Biochemist: The target is a DUF3303 domain-containing protein from Desulfobotulus: MQNIEIIRICAFNEASREEAVIKAREVIETCHNGGEGVAIWTSTDQSTDMLILLKRKGDIPIKSYSMEGLQIADYFSRFGWISHSLWQDIAPMEEKTSG

The starting design is an 87-residue minibinder: MSALEELEALARRGDVPADELRAVLARAEAEGVRVLSHSELAPGPYQVVPLEADDGTRLFALRATRRTPAGEERTVTFYVGPRFLFQ

Computed backbone of the complex, before any changes:
Amino acid sequence: MQNIEIIRICAFNEASREEAVIKAREVIETCHNGGEGVAIWTSTDQSTDMLILLKRKGDIPIKSYSMEGLQIADYFSRFGWISHSLWQDIAPMEEKTSG
Amino acid sequence: MSALEELEALARRGDVPADELRAVLARAEAEGVRVLSHSELAPGPYQVVPLEADDGTRLFALRATRRTPAGEERTVTFYVGPRFLFQ
Repeated sequence: MQNIEIIRICAFNEASREEAVIKAREVIETCHNGGEGVAIWTSTDQSTDMLILLKRKGDIPIKSYSMEGLQIADYFSRFGWISHSLWQDIAPMEEKTSG
Repeated sequence: MSALEELEALARRGDVPADELRAVLARAEAEGVRVLSHSELAPGPYQVVPLEADDGTRLFALRATRRTPAGEERTVTFYVGPRFLFQ
């Protein structure tokens, strides 16, 4: 069962999103141990919006925010408005194998 | 009453006025609670949400609704908590 954190950035403008993307790529390149399971998505219909997705390892409490996620969300607030949320992949134990 | 207890109490309310929130945050800093949110706190109501870091440390999110230039609503989050969480 997989859990992720989603950090949504609504940048102040397109240039700020561009800067945020560059910085997010640097985070991926420099965070080998914590960088696996990091994805960057840009919105195709809202040119100021992007996502940083953090996959979690191990059995971290479902409602807990990672320290890495909090640091990223705090740092990226310089580029715009931040929304930080926790998500769980829903996988029924037995029923989905019959389809 | 400590600033952390005040934040817990505010978390049980709905929207909190910005001036009341600023007063509590100022006391938190004066009492040695680390405040790490980068705040240009605009006027308007905030929701105070208790959070937990993965090491068990308690902190708070301050959430507000803002409109983008395109007129869309977004939830905006600011953090209040121990400085070591943000190193």

Where does it sit?

Structural biologist: Across a helix and neighbouring strands and loops. The binder's E52, D54 and T77 pair backbones with the target's Y65 and I82. Its L59, Y79, L85 and F86 cover the helix carrying M67, L70 and D74, while its R66, R74 and V76 lie against target W81. These structures are modelled, so every effect on binding is a prediction, not a measurement.

Biochemist: Each step alters the parent, the best binder so far. Is R74→E worth synthesizing for tighter predicted binding?

Structural biologist: No, it is predicted to bind far worse. In the third strand, the arginine touches the target's C10 and W81, hydrogen-bonds to Q46 and forms a salt bridge with D49, despite the nearby positive R8. Glutamate leaves no reliable pose, plausibly because D49 repels it. The starting design remains the parent.

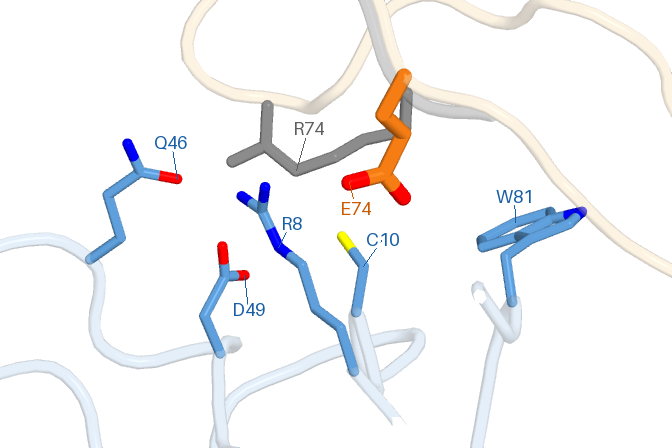
R74→E near target R8, Q46, D49 and W81, with the old side chain gray, the new one orange and target residues blue. Only one of the repeated predictions is pictured each time, with dashes for its possible hydrogen bonds; the text goes by what most predictions agree on, which may be fewer bonds.

Biochemist: Does predicted binding go down after E52→R with G81→V?

Structural biologist: Yes, it goes down. Position 52, in the first strand, keeps its backbone bond to target Y65, and loop position 81 has no lasting contact either way. The contacts don't explain the decline.

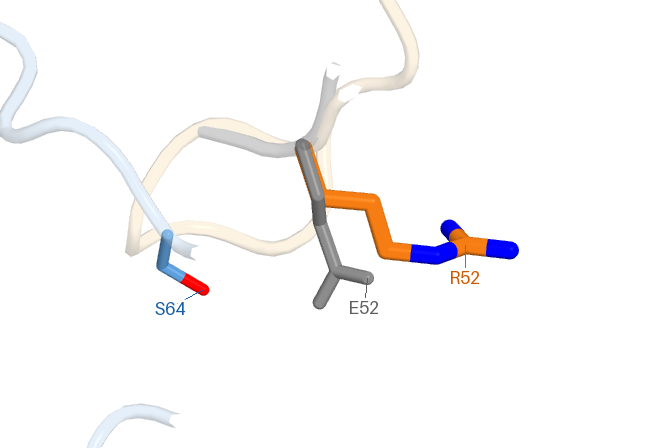
E52→R beside target S64.

Biochemist: How would you label R34→H with L36→M: gain, loss or neutral?

Structural biologist: A predicted gain, and the new parent. In this binder loop, R34 makes no steady contact and L36 only grazes target D74. Histidine now hydrogen-bonds to D74 and rests against it, while flexible methionine reaches D74 and S77. Fuller coverage of the helix may be the reason, though neither substitution can take sole credit.

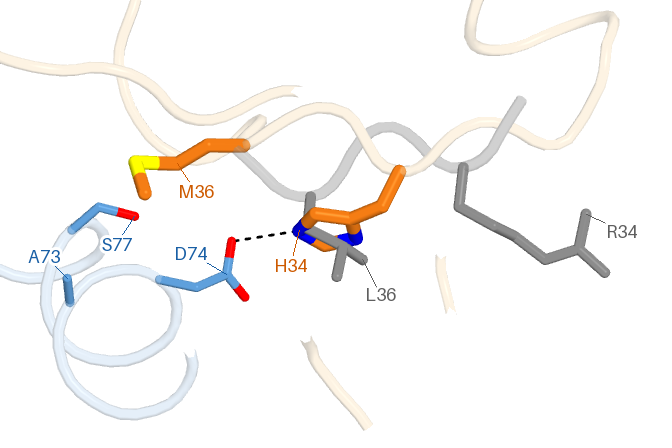
R34→H and L36→M by target A73, D74 and S77, with the old binder overlaid on the new pose.

Biochemist: Could R67→L with L85→K boost affinity?

Structural biologist: No, it is expected to reduce it sharply. Either residue at 67, in the second strand, merely brushes target W81. Near the binder's C-terminus, lysine keeps a backbone bond to target Q71 but loses leucine's packing on M67, and binder F86 leaves target L70 and D74. A charge may suit this greasy patch poorly.

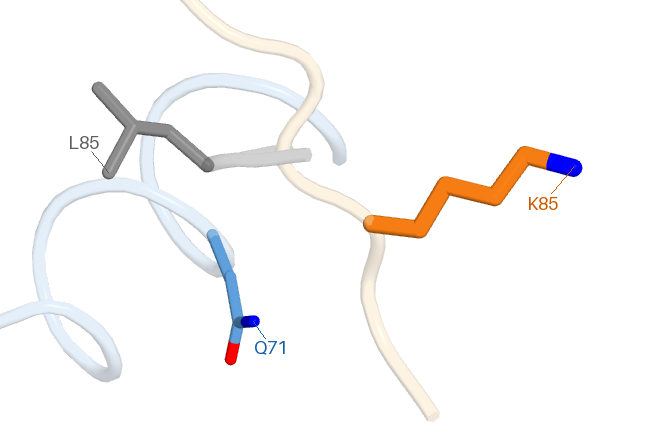
L85→K near target Q71, with the old binder overlaid on the new pose.

Biochemist: Is E72→R worth making?

Structural biologist: Yes, it is predicted to bind better and becomes the parent. This third-strand residue trades a hydrogen bond to target Q46 for packing against it. Binder P69 and A70 settle onto target F12 and Q46, although R74 loses its salt bridge. With the target's D45 and D49 in this region, a positive charge plausibly fits better than a negative one.

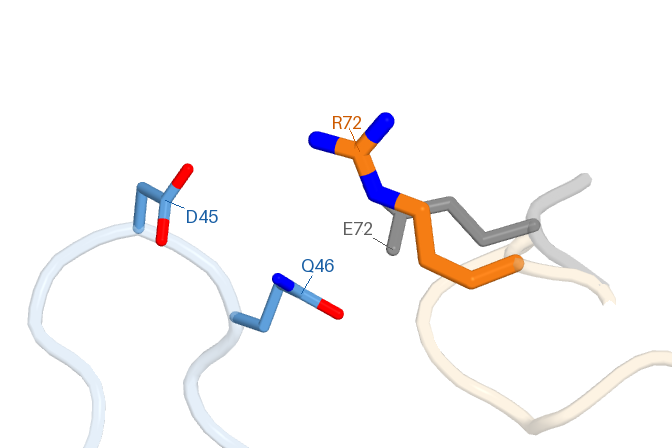
E72→R beside target D45 and Q46.

Biochemist: Does binding drop with T77→Q and Y79→H?

Structural biologist: No, the prediction goes up instead, and both carry forward. Along the third strand, glutamine keeps the backbone pairing with target I82, and its longer side chain reaches S83 and H84. Histidine stays against target L70 and H84, giving up tyrosine's A73 contact and hydrogen bond to H84. Binder R74 also regains its bridge to target D49. The substitutions' shares can't be separated.

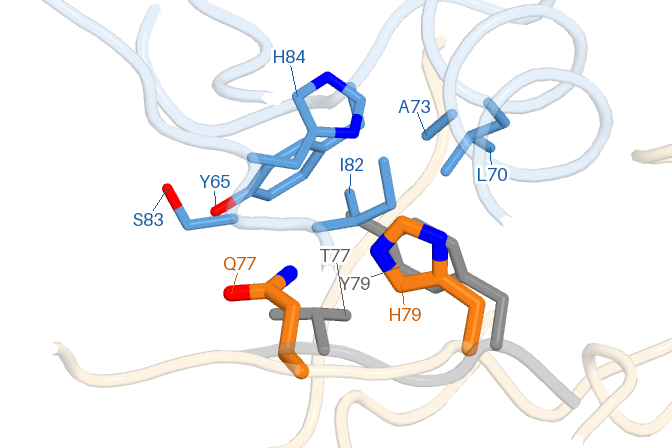
T77→Q and Y79→H near target L70, I82, S83 and H84.

Biochemist: Gain, loss or neutral for R72→Q with V76→W?

Structural biologist: A large predicted loss. The parent's R72 by now bridges to target D45 and lies against Q46, whereas neutral glutamine hardly reaches Q46. Tryptophan touches target W81, as valine already does, and binder P69 and A70 lose packing. Lost charge, added bulk or both could be responsible.

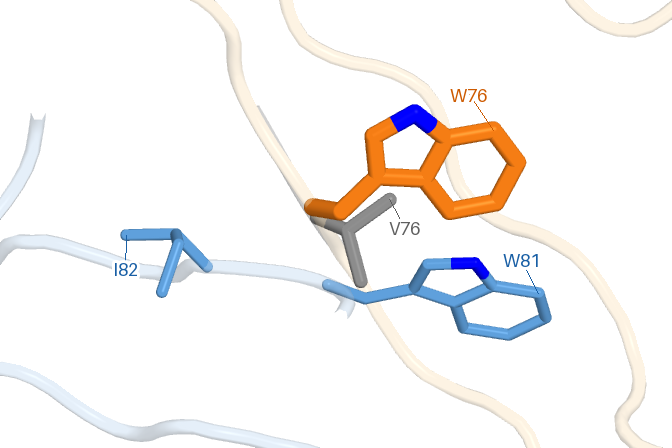
V76→W beside target W81 and I82.

Biochemist: Might H34→N with R72→L strengthen binding?

Structural biologist: No, modelled binding weakens greatly. Asparagine loses histidine's hydrogen bond and packing with target D74. Leucine still touches target Q46 but cannot pair with D45. Polar contacts vanish at two separate sites, and either loss could matter.

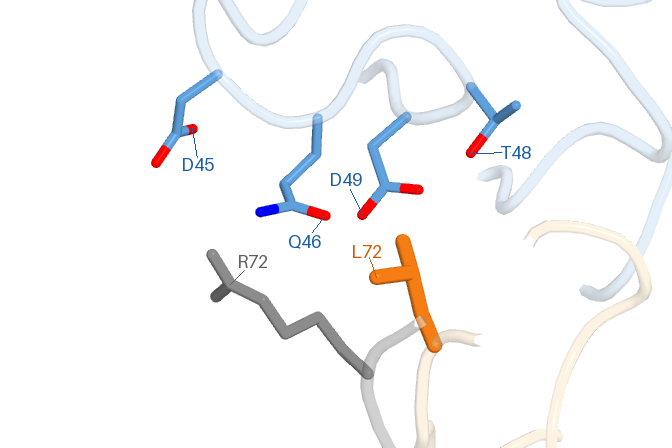
R72→L near target D45, Q46, T48 and D49.

Biochemist: Would Q77→W with Q87→S be worth synthesizing?

Structural biologist: No, it is expected to bind worse. Both positions keep their backbone bonds, to target I82 and Q71 respectively. But tryptophan, for all its size, touches target S83 without reaching H84, and the binder's P69 and A70 come away from target T48 and Q46.

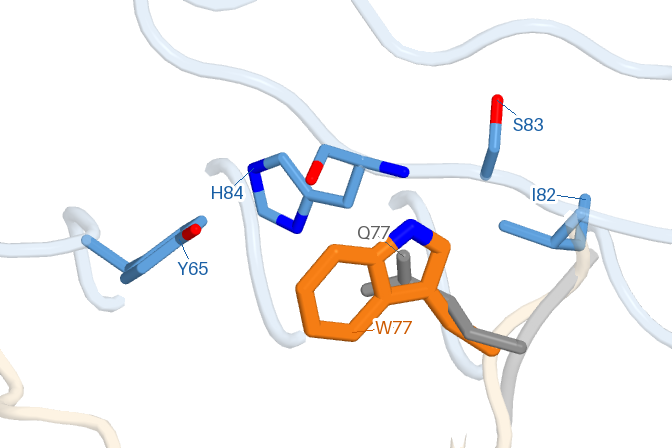
Q77→W near target I82, S83 and H84.

Biochemist: After A70→F and F86→Y, is binding lower?

Structural biologist: Yes, far lower in the prediction. Alanine, in the loop between the second and third strands, nestles against target Q46 and makes a backbone bond to T48. Phenylalanine only packs on T48, and neighbouring P69 loses its contacts. Tyrosine at 86 preserves the contacts with target L70 and D74, so I suspect crowding at 70, though it isn't isolated.

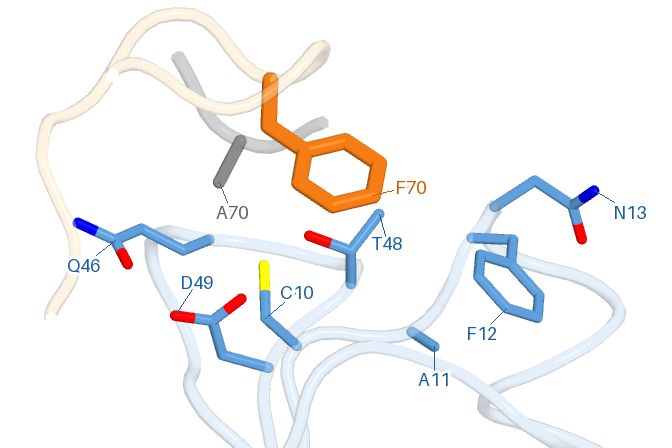
A70→F near target F12, Q46, T48 and D49.

Biochemist: Which label fits L59→S with R66→N?

Structural biologist: Loss, and a large one by prediction. These second-strand residues lie against the target's L70 and W81 respectively, and with the replacements no dependable pose emerges. Short polar side chains presumably cover those hydrophobic surfaces poorly.

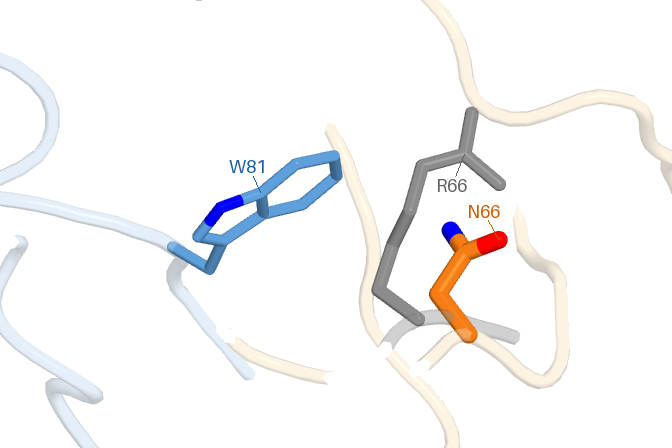
R66→N beside target W81.

Biochemist: Could P69→R with F86→M tighten binding?

Structural biologist: No, computed binding becomes much weaker. Proline fits against target F12 and T48, while arginine finds no stable partner. Methionine only skims target Q71, leaving the phenylalanine's place on L70 and D74. Binder F84 moves onto the helix, apparently without making up for the two rings.

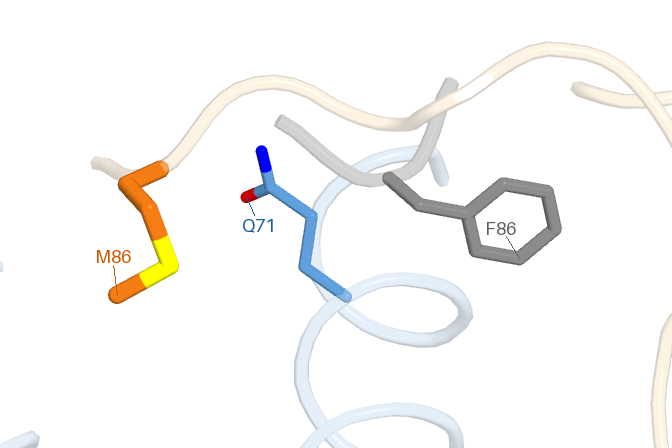
F86→M near target Q71, with the old binder overlaid on the new pose.

Biochemist: Should I consider making M36→L with E52→K?

Structural biologist: No, it is predicted to bind worse. Methionine spans target A73, D74 and S77, but branched leucine reaches only S77. Lysine keeps the backbone bond to target Y65. Reduced helix coverage is a plausible cause, though this is also the second variant with a positive charge at 52 to fare worse.

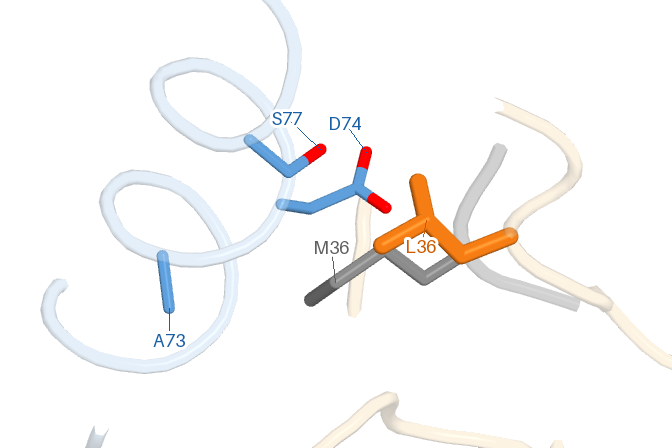
M36→L beside target A73, D74 and S77.

Biochemist: Does binding fall with E52→P and L85→P?

Structural biologist: Yes, it is predicted to fall steeply. Proline 52 retains a backbone bond to target Y65 and adds packing on S64 and Y65. Proline 85 gains a backbone bond to target Q71 but abandons M67, and binder H34 loses hold of target D74. Restricting the backbone may shift how the binder meets the helix.

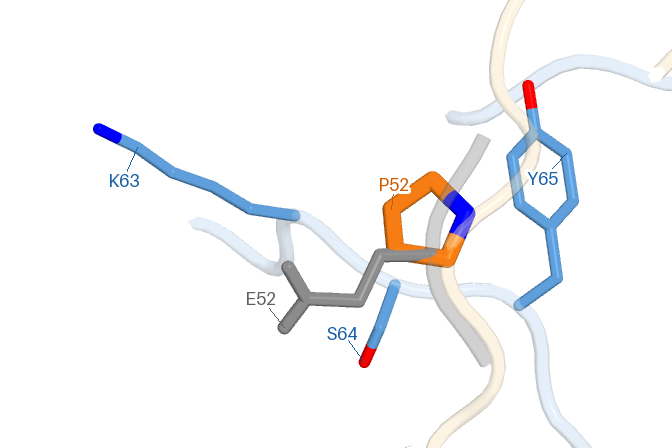
E52→P near target K63, S64 and Y65.

Biochemist: And R67→F with R74→L: gain, loss or neutral?

Structural biologist: A predicted loss. Position 67 still scarcely meets target W81. Leucine 74 packs on target C10 and W81 and avoids the like charge of R8, but surrenders arginine's bonds to Q46 and D49. Binder R72 takes over those partners, which may cushion the loss, though it now faces R8 itself.

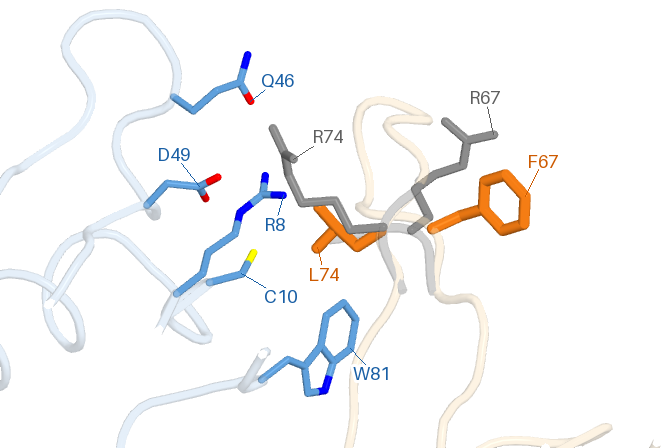
R67→F and R74→L near target R8, C10, Q46, D49 and W81.

Biochemist: Could L51→M with R66→A improve affinity?

Structural biologist: No, it is expected to reduce it. Methionine in the first strand still touches target Y65, and even alanine still touches W81. However, binder P69 and A70 lose contact with target T48 and Q46, so the long arginine may help position that loop.

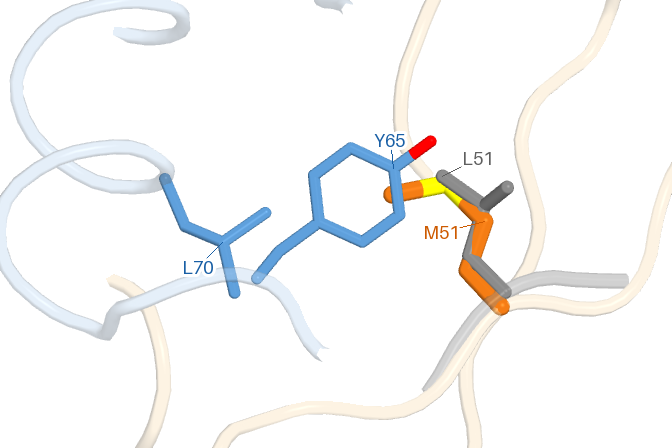
L51→M near target Y65 and L70.

Biochemist: Is L85→I with F86→K worth synthesizing?

Structural biologist: No, its predicted binding is far worse. The parent's pair covers target M67, L70 and D74, and neither replacement holds a steady contact. Binder Q87 also loses its backbone bond to target Q71. Lysine seems a poor stand-in for the aromatic ring, though isoleucine's different branching could contribute.

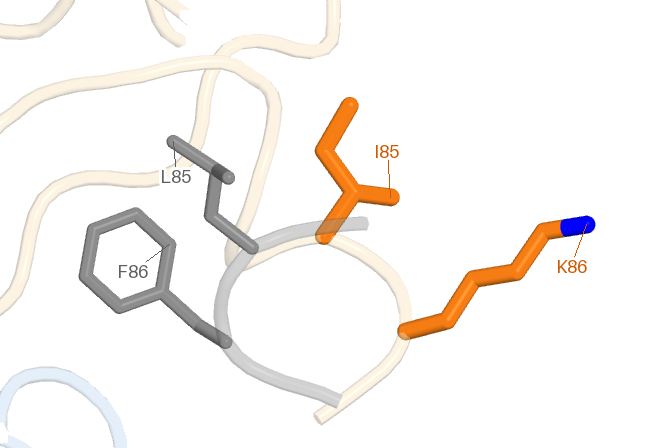
L85→I and F86→K, with the old binder overlaid on the new pose and no target residue close enough to draw.

Biochemist: Which design comes out best overall?

Structural biologist: The one carrying R34→H, L36→M, E72→R, T77→Q and Y79→H. It has a confidently modelled interface and is predicted to bind far better than the start: MSALEELEALARRGDVPADELRAVLARAEAEGVHVMSHSELAPGPYQVVPLEADDGTRLFALRATRRTPAGRERTVQFHVGPRFLFQ

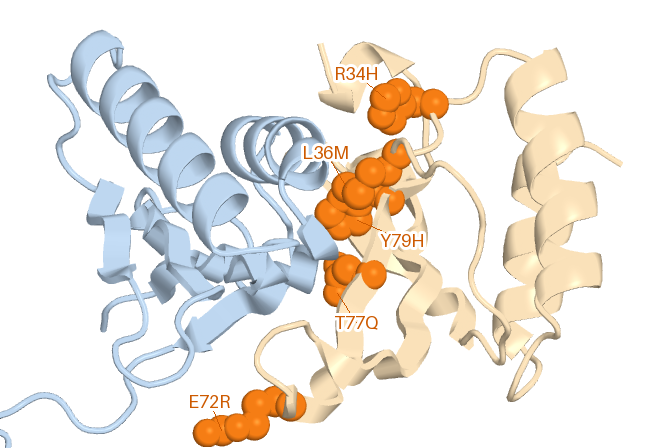
The final complex, with the target pale blue, the binder pale orange and side chains that differ from the start as orange spheres.

Biochemist: So what does this target want from a binder?

Structural biologist: The predictions favor backbone pairing with the target's Y65 and I82, through binder positions 52, 54 and 77. Along the target's helix, they favor hydrophobic L59, L85 and F86 over M67 and L70, with a hydrogen-bonding H34 and a flexible M36 around D74. Binder Q77 and H79 together suit the surface by target H84.

Near the target's D45, Q46 and D49, they favor arginines at binder positions 72 and 74, compact P69 and A70 in the adjoining loop, and R66 and V76 against target W81.

They disfavor acidic residues at 72 or 74, bulk at 69 or 70, short polar residues at 59 and 66, and lysine at 85 or 86. The charge preferences at 72 and 74 are the firmest, since they come from single substitutions; the other side-chain preferences are inferred from paired changes.